# How an antibody Fv meets a bacterial C-deglycosylation enzyme

The starting design is an antibody Fv that sits on a surface made mostly of loops on the beta subunit of a bacterial C-deglycosylation enzyme. All structures and binding changes described here are computed rather than measured in the lab.

Target: MFDNYVFSENSCKNVLNKDGKIDGFQMKTLITYYRGVPVSMVHDVRVEVDGVEVPRESIKFSPNGEDYFTLDEMETVTTYRWEYGEEATVFVEREGGLSKGEHDVKLTTVLRVAYIPVPFEGTRTRKVVIE

Starting design: VH: QVQLQQSGPRLVRPSQTLSLTCAISGDSISGRNSLWSWIRQSPSRGLEWLGRTAVYFPGENDYAVSVKSRITVNPDTSRNQFTLQLNSVTPEDTALYYCAREYMGPYLIIFDYWGQGTLVTVSS VL: QSALTQPASVSGSPGQSITISCTGTSSDVGRHNRATWYQQHPDKAPKVLLYYVSKRASGVSSRFSGSKSGNTASLTISGLQAEDQADYHCSSRTSDDLDVFGGGTKLTVL

The predicted pose of the binder on its target:
């Protein structure tokens, strides 16, 4: 159900740094809740490439495509919000990004909304083609 | 087919509580992709969203600021229905009241199924 | 008053194109693709035409199109037909996750 929002179709691509070199890859995600939350309520983000989980410290989350936070930083980010219907960016730091060819990329997001004891987890795998 | 069938009184006295019921067939009130809303319509205000409940996601309902102090929307999962309760009504609450399914698609929420409407008059 | 501003009425002749505006704020219409349009004929409930600014609901003619610039969403109806005579409502969602509607626009054909 909300799993169709977890990983936006055709959103996974390599990212160039200021020097024109690929320093990671990114994908887009929509919130798995029916309303927006502050970034501090994004409890966890996990990424697997071809069945191998990326290091947690390589993951950055941006609710707006401009301000990026590590997963540890997000616990204290109360002034930035991830709104319903707005794509957030998940960036994975990786020298050279994803290699040319097909990959199975799995994205998992976990929300822990205040005053609700059950976390909302969504996961989705997509076939990604890097050209 | 999803159908929403409304019931409730059409005449309410000032200061009393307006109560309406919306019965759902062809869908479950507990569905993950569905929010359940009340909307009213009057010549002076047009369409006005009043509030919603989201049974799958337990927590606080959302209510329009204009009515937040007076409104309650209650689901009844055993009867697959939900109710509107609007307290302390005045003649300004006279309107055509709709219940609606607020469907959560891949992009944004739309009101895709509406009840038949109930014209409620608030008058002495 | 309504949270979103629409013209009270617009008119056009058969075959013409018309545009109905819906102006909100940076917290609703002006924030991402937060605009939905409904058509309402007399004595009937509203029916969705467009969502996500420009996506047509199932069965809606390609004569209906949508766009957004800044805080203003627009519904354009090309090739006006008599059955297009109706009320048109825009809606959006605020950053506080509340739904809001415009005041409605009565379209008269001829």
């Amino acid at each position: 159900m909300f799993d169709n929002y977890v990983f936006s179709e055709n959103s996974c691509k390599n990212v160039l740094n200021k020097d024109g070199k690929i320093d990671g890859f990114q994908m887009k995600t929509l919130i798995t809740y029916y309303r927006g939350v502050p970034v501090s309520m994004v409890h966890d983000v996990r990424v697997e490439v071809d069945g191998v989980e990326v290091p947690r410290e390589s993951i950055k989350f941006s609710p707006n495509g401009e301000d990026y936070f590590t997963l540890d930083e997000m616990e204290t980010v109360t002034t930035y919000r991830w709104e319903y219907g707005e794509e957030a960016t998940v960036f994975v730091e990786r020298e050279g990004g994803l290699s040319k060819g097909e990959h199975d990329v799995k994205l998992t997001t976990v929300l822990r909304v205040a005053y609700i004891p059950v976390p909302f987890e969504g996961t989705r795998t997509r076939k990604v083609v890097i050209e | 087919q999803v159908q929403l069938q409304q019931s409730g009184p059409r005449l309410v006295r000032p200061s009393q509580t307006l109560s309406l019921t919306c019965a759902i067939s062809g869908d479950s009130i507990s569905g993950r992709n569905s929010l359940w809303s009340w909307i009213r319509q009057s010549p002076s205000r047009g369409l006005e969203w009043l509030g919603r409940t989201a049974v799958y996601f337990p927590g606080e309902n959302d209510y329009a600021v204009s009515v937040k102090s007076r409104i309650t929307v209650n689901p009844d999962t055993s009867r697959n229905q939900f109710t509107l309760q609007l307290n302390s009504v005045t003649p300004e609450d006279t309107a055509l009241y709709y219940c609606a399914r607020e469907y959560m698609g891949p992009y944004l929420i739309i009101f895709d199924y509406w009840g038949q409407g109930t014209l409620v008059t608030v008058s002495s | 008053q309504s949270a979103l501003t629409q013209p009270a009425s617009v008119s056009g002749s058969p075959g013409q194109s018309i545009t109905i505006s819906c102006t909100g704020t940076s917290s609703d219409v002006g924030r991402h693709n937060r605009a939905t349009w409904y058509q309402q004929h007399p004595d009937k409930a509203p029916k969705v035409l467009l969502y996500y600014v420009s996506k047509r609901a199932s069965g809606v003619s390609s004569r209906f199109s949508g766009s957004k610039s800044g805080n203003t969403a627009s519904l354009t109806i090309s090739g006006l037909q008599a059955e297009d005579q109706a009320d048109y409502h825009c809606s959006s969602r605020t950053s506080d996750d509340l739904d809001v509607f415009g005041g409605g626009t009565k379209l008269t054909v001829l």

Numbering runs sequentially along each chain, and binder residues are labelled VH or VL. VH covers an aromatic patch: VH F57 rests against target Y33, Y34 and F120, and VH M104 against target F2, Y34 and Y84. Charges pair up nearby, with VL R31 and VL R34 forming salt bridges to target E86, and VH D62 to target R35.

Each step makes one or more replacements in the working design, meaning the best design so far.

## Around target Y34 and Y5

Following VH L35E, the target is predicted to be bound less well than by the starting design. The leucine, in CDR-H1, lies against target Y34, while the glutamate variant has no reliable pose. A charge is probably a poor substitute for a hydrophobic contact with that ring, and the leucine stays.

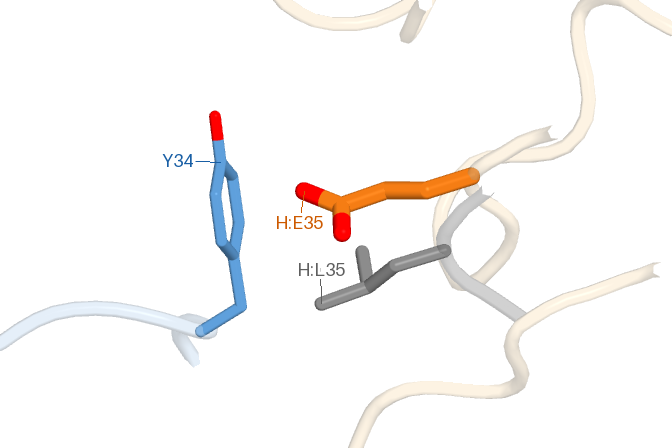
VH L35E beside target Y34, with the old side chain in gray, the new one in orange and the target in blue. In every panel, a dashed line is a polar contact in that particular model; the text follows the consensus of the predictions, so the two can differ.

Our calculations indicate that VH N33D/VL D97K disfavors complex formation. VH N33 only grazes target M1 and Y5. VL D97 leans on target R35 and hydrogen-bonds to the backbone of target G36, despite the like charge of target E83 nearby. Lysine might suit that acid yet repel the arginine, but the variant cannot be placed with confidence and neither replacement can be blamed alone. Both are dropped.

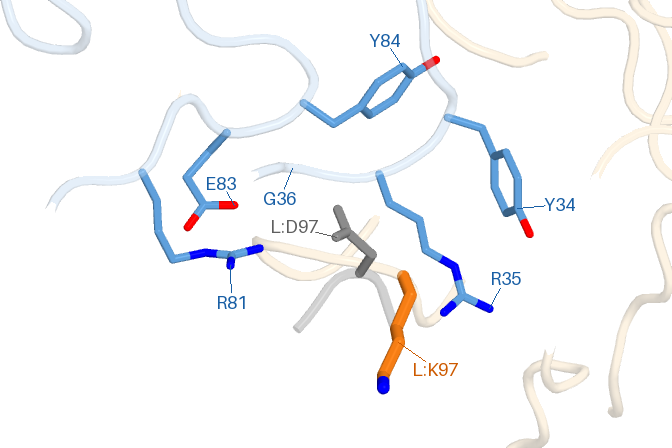
VL D97K among target Y34, R35, G36, R81, E83 and Y84.

With VH F57Y, the modelled binder appears to bind about as tightly as before. The tyrosine, in CDR-H2, preserves the packing against target Y33, Y34 and F120 and also reaches target F2. Elsewhere, VL D97 is no longer close to target E83. Either ring seems to suit this aromatic patch, and the working design keeps phenylalanine.

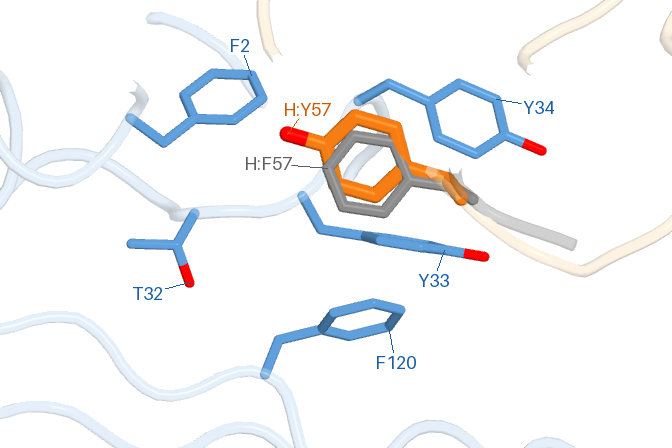
VH F57Y with target F2, T32, Y33, Y34 and F120.

According to the prediction, the VH P106Q variant binds much like the working design. The proline, in CDR-H3, rests on target Y5. Glutamine retains that contact, adds a backbone hydrogen bond to the same residue and touches target L30. The extra contacts may be offset by the loss of proline's rigidity, and the replacement is not carried forward.

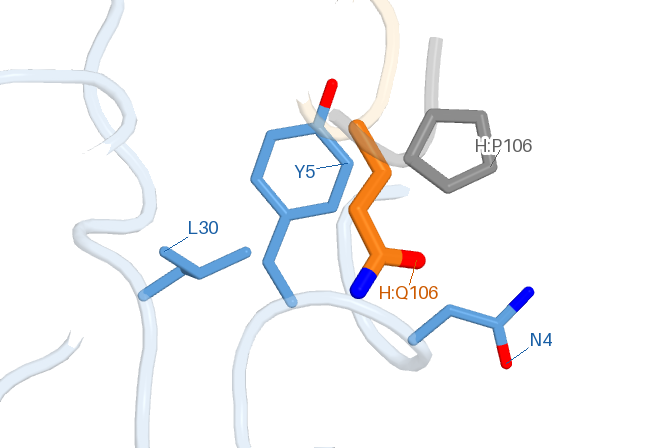
VH P106Q with target N4, Y5 and L30.

Taken as a pair, VH N33Y/VL R93Y is expected to bind less tightly than the working design. It puts a bulky ring where VH N33 skims target M1 and Y5, and removes the arginine that hydrogen-bonds to the backbone of target Y34. Either change could be responsible, and there is no dependable pose to consult. Neither is kept.

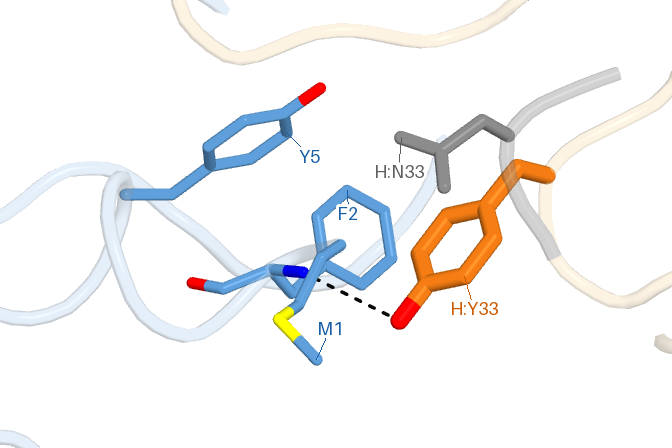
VH N33Y with target M1, F2 and Y5.

The VH R52G variant is a worse predicted binder than the working design. This CDR-H2 arginine has no consistent target contact and the variant's placement is uncertain, so contacts do not explain the result. The arginine, which stays, may help hold the binding loops in shape.

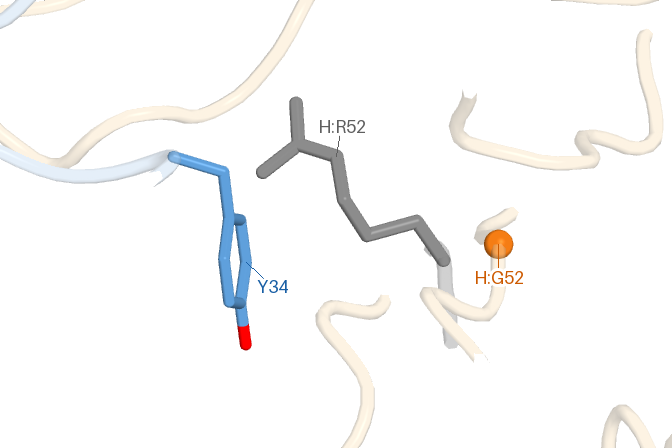
VH R52G with target Y34.

## CDR-H3 between target Y5 and Y84

Following VH G105A, the target is expected to be bound less well than by the working design. The glycine makes only glancing contact with target Y5 and Y84. The alanine variant yields no trustworthy pose, leaving the cause unclear, and it is set aside.

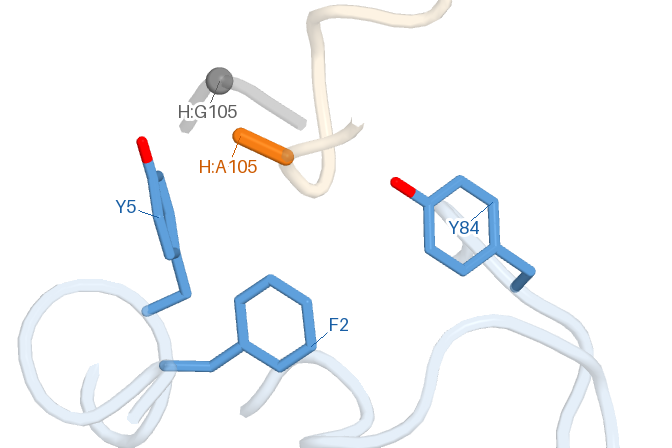
VH G105A with target F2, Y5 and Y84.

Our calculations indicate that VH G105Y favors complex formation, and it enters the working design. Where glycine brushed past target Y5 and Y84, tyrosine makes backbone hydrogen bonds to both. Alanine's result is therefore unlikely to reflect a simple lack of room. Perhaps the large ring settles the loop in a position suited to hydrogen bonding, which a methyl group cannot do.

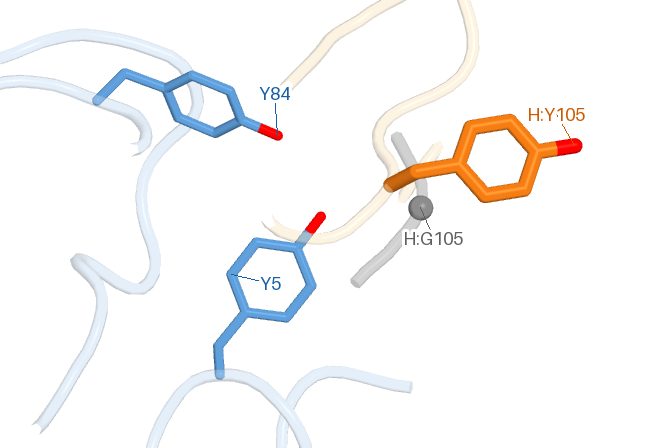
VH G105Y with target Y5 and Y84.

## The charged edge under VL

With VL D97G, the modelled binder appears to bind far less tightly. In the working design, this CDR-L3 aspartate still lies against target R35, close to target E83. The glycine variant has no clear pose. Contact with the arginine, or the support a side chain gives the loop, seems to outweigh any repulsion between the acids, and the aspartate stays.

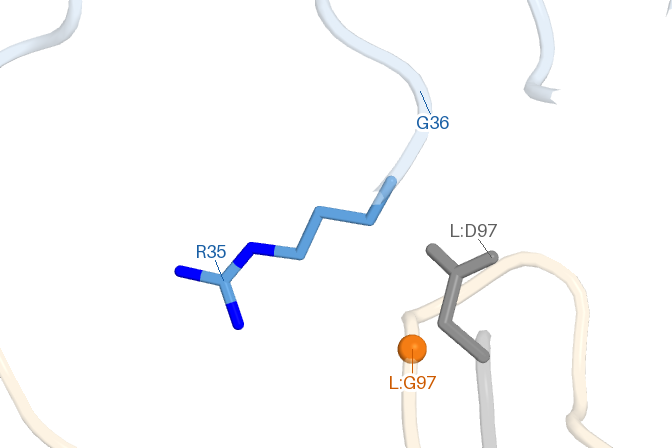
VL D97G with target R35 and G36.

According to the prediction, the VL R31G variant binds worse than the working design. By now this CDR-L1 arginine presses against target E83 and forms salt bridges with target E83 and E86. The variant's pose is uncertain, but glycine has no side chain to offer these acids, which plausibly accounts for the loss. It is not adopted.

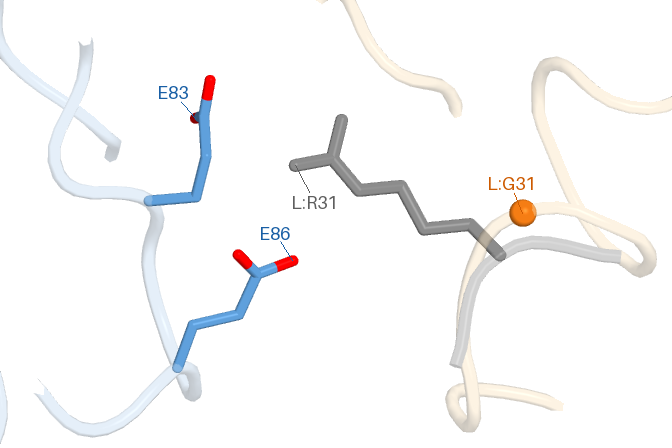
VL R31G, laid onto the earlier design's pose, with target E83 and E86.

## The aromatic patch and its borders

Taken alone, VH F57L is expected to bind far less tightly than the working design. The phenylalanine now nestles against target F2, Y33, Y34 and F120, whereas the leucine variant cannot be placed reliably and is dropped. Since tyrosine is tolerated here, the patch seems to need a broad, flat ring as well as hydrophobicity.

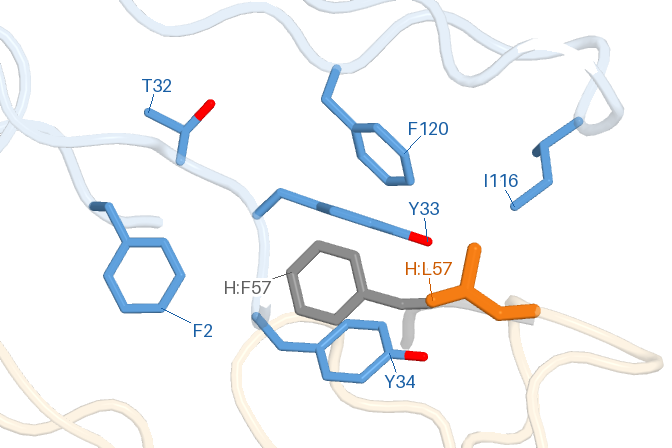
VH F57L with target F2, T32, Y33, Y34, I116 and F120.

The VH P106E variant is a far worse predicted binder than the working design. It gives up the proline that sits on target Y5, and no convincing pose emerges. Glutamine, similar in shape, is tolerated, which points to the negative charge as the problem, although that comparison predates VH G105Y. Proline remains.

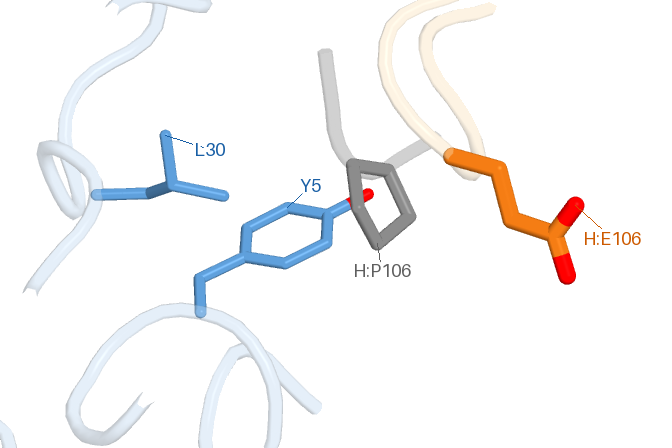
VH P106E with target Y5 and L30.

Following VH F57Y/VL R31Y, the target is predicted to be bound better than by the working design, and both replacements carry forward. VH Y57 stays against target Y33, Y34 and F120 but leaves target F2. VL Y31 still lies against target E83, trading the arginine's salt bridges for a hydrogen bond to that residue.

The neighbors shift too. VH P58 meets target I116, while target E83 gains packing from VL H32 and a salt bridge from VL R34. VL R93 loses its hydrogen bond to the backbone of target Y34. It is tempting to credit VL R31Y, but the neutral result for VH F57Y comes from a different working design, so the gain belongs to the pair.

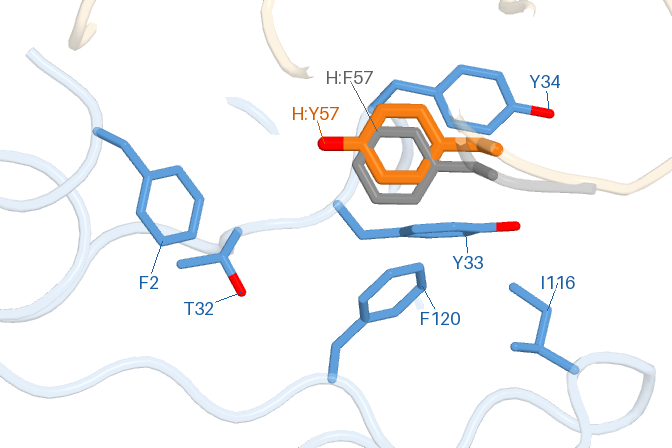
VH F57Y with target F2, T32, Y33, Y34, I116 and F120.

Our calculations indicate that VH R32S is roughly neutral toward complex formation. Arginine rests on target F2, while serine scarcely reaches target M1 and F2. Meanwhile, VL R93 regains its bond to the backbone of target Y34, and VL D96 adds a backbone hydrogen bond to target R35. These changes may cancel out, and the arginine is retained.

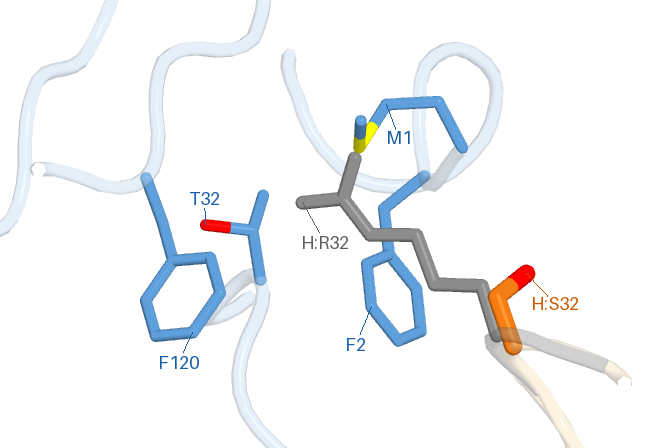
VH R32S with target M1, F2, T32 and F120.

With VH L108A, the modelled binder appears to bind far more tightly, and the replacement is kept. Leucine and alanine both merely graze target Y84, so the effect looks indirect. VH M104 now reaches target Y33, VH I109 reaches target Y34, and VL R93 recovers its hydrogen bond to the backbone of target Y34. The smaller side chain may let CDR-H3 seat its other residues more closely.

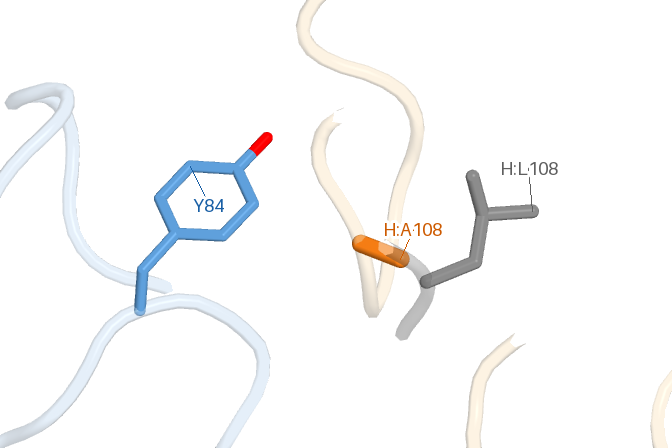
VH L108A with target Y84.

## The whole interface

The best design overall carries VH F57Y/G105Y/L108A and VL R31Y, and is predicted to bind far better than the start, with a confidently modelled interface.

Final design: VH: QVQLQQSGPRLVRPSQTLSLTCAISGDSISGRNSLWSWIRQSPSRGLEWLGRTAVYYPGENDYAVSVKSRITVNPDTSRNQFTLQLNSVTPEDTALYYCAREYMYPYAIIFDYWGQGTLVTVSS VL: QSALTQPASVSGSPGQSITISCTGTSSDVGYHNRATWYQQHPDKAPKVLLYYVSKRASGVSSRFSGSKSGNTASLTISGLQAEDQADYHCSSRTSDDLDVFGGGTKLTVL

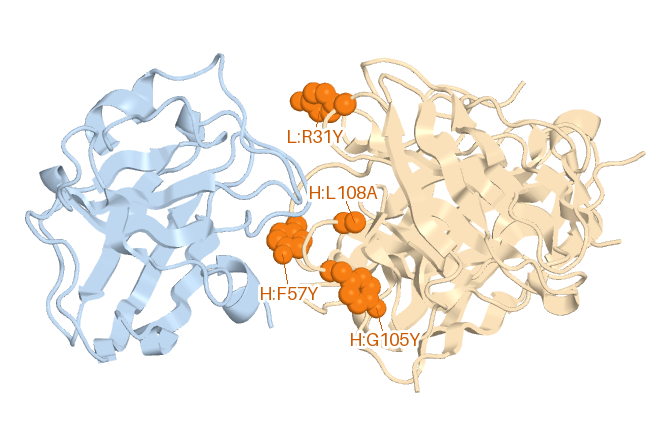
The final complex, with the target in pale blue, the binder in pale orange and side chains that differ from the start as orange spheres.

The predictions favor a binder that covers the target's aromatic patch with rings and hydrophobic side chains. That means an aromatic residue at VH 57 against target Y33, Y34 and F120, and leucine at VH 35 against target Y34. VH M104 and VH I109 add packing, though neither is varied here. Around them, CDR-H3 does best with tyrosine at VH 105, an uncharged residue at VH 106 and a small alanine at VH 108.

At the charged edge, the favored design meets target R35 with VH D62 and VL D97, and target E83 with VL R34 and VL Y31, the latter tried only alongside VH Y57. Hydrogen bonds from VL Y52 to target E86 and from VH Y107 to target E87 extend this edge. The predictions argue against glutamate at VH 35 or VH 106, leucine at VH 57, alanine at VH 105, and cutting VH 52, VL 31 or VL 97 back to glycine.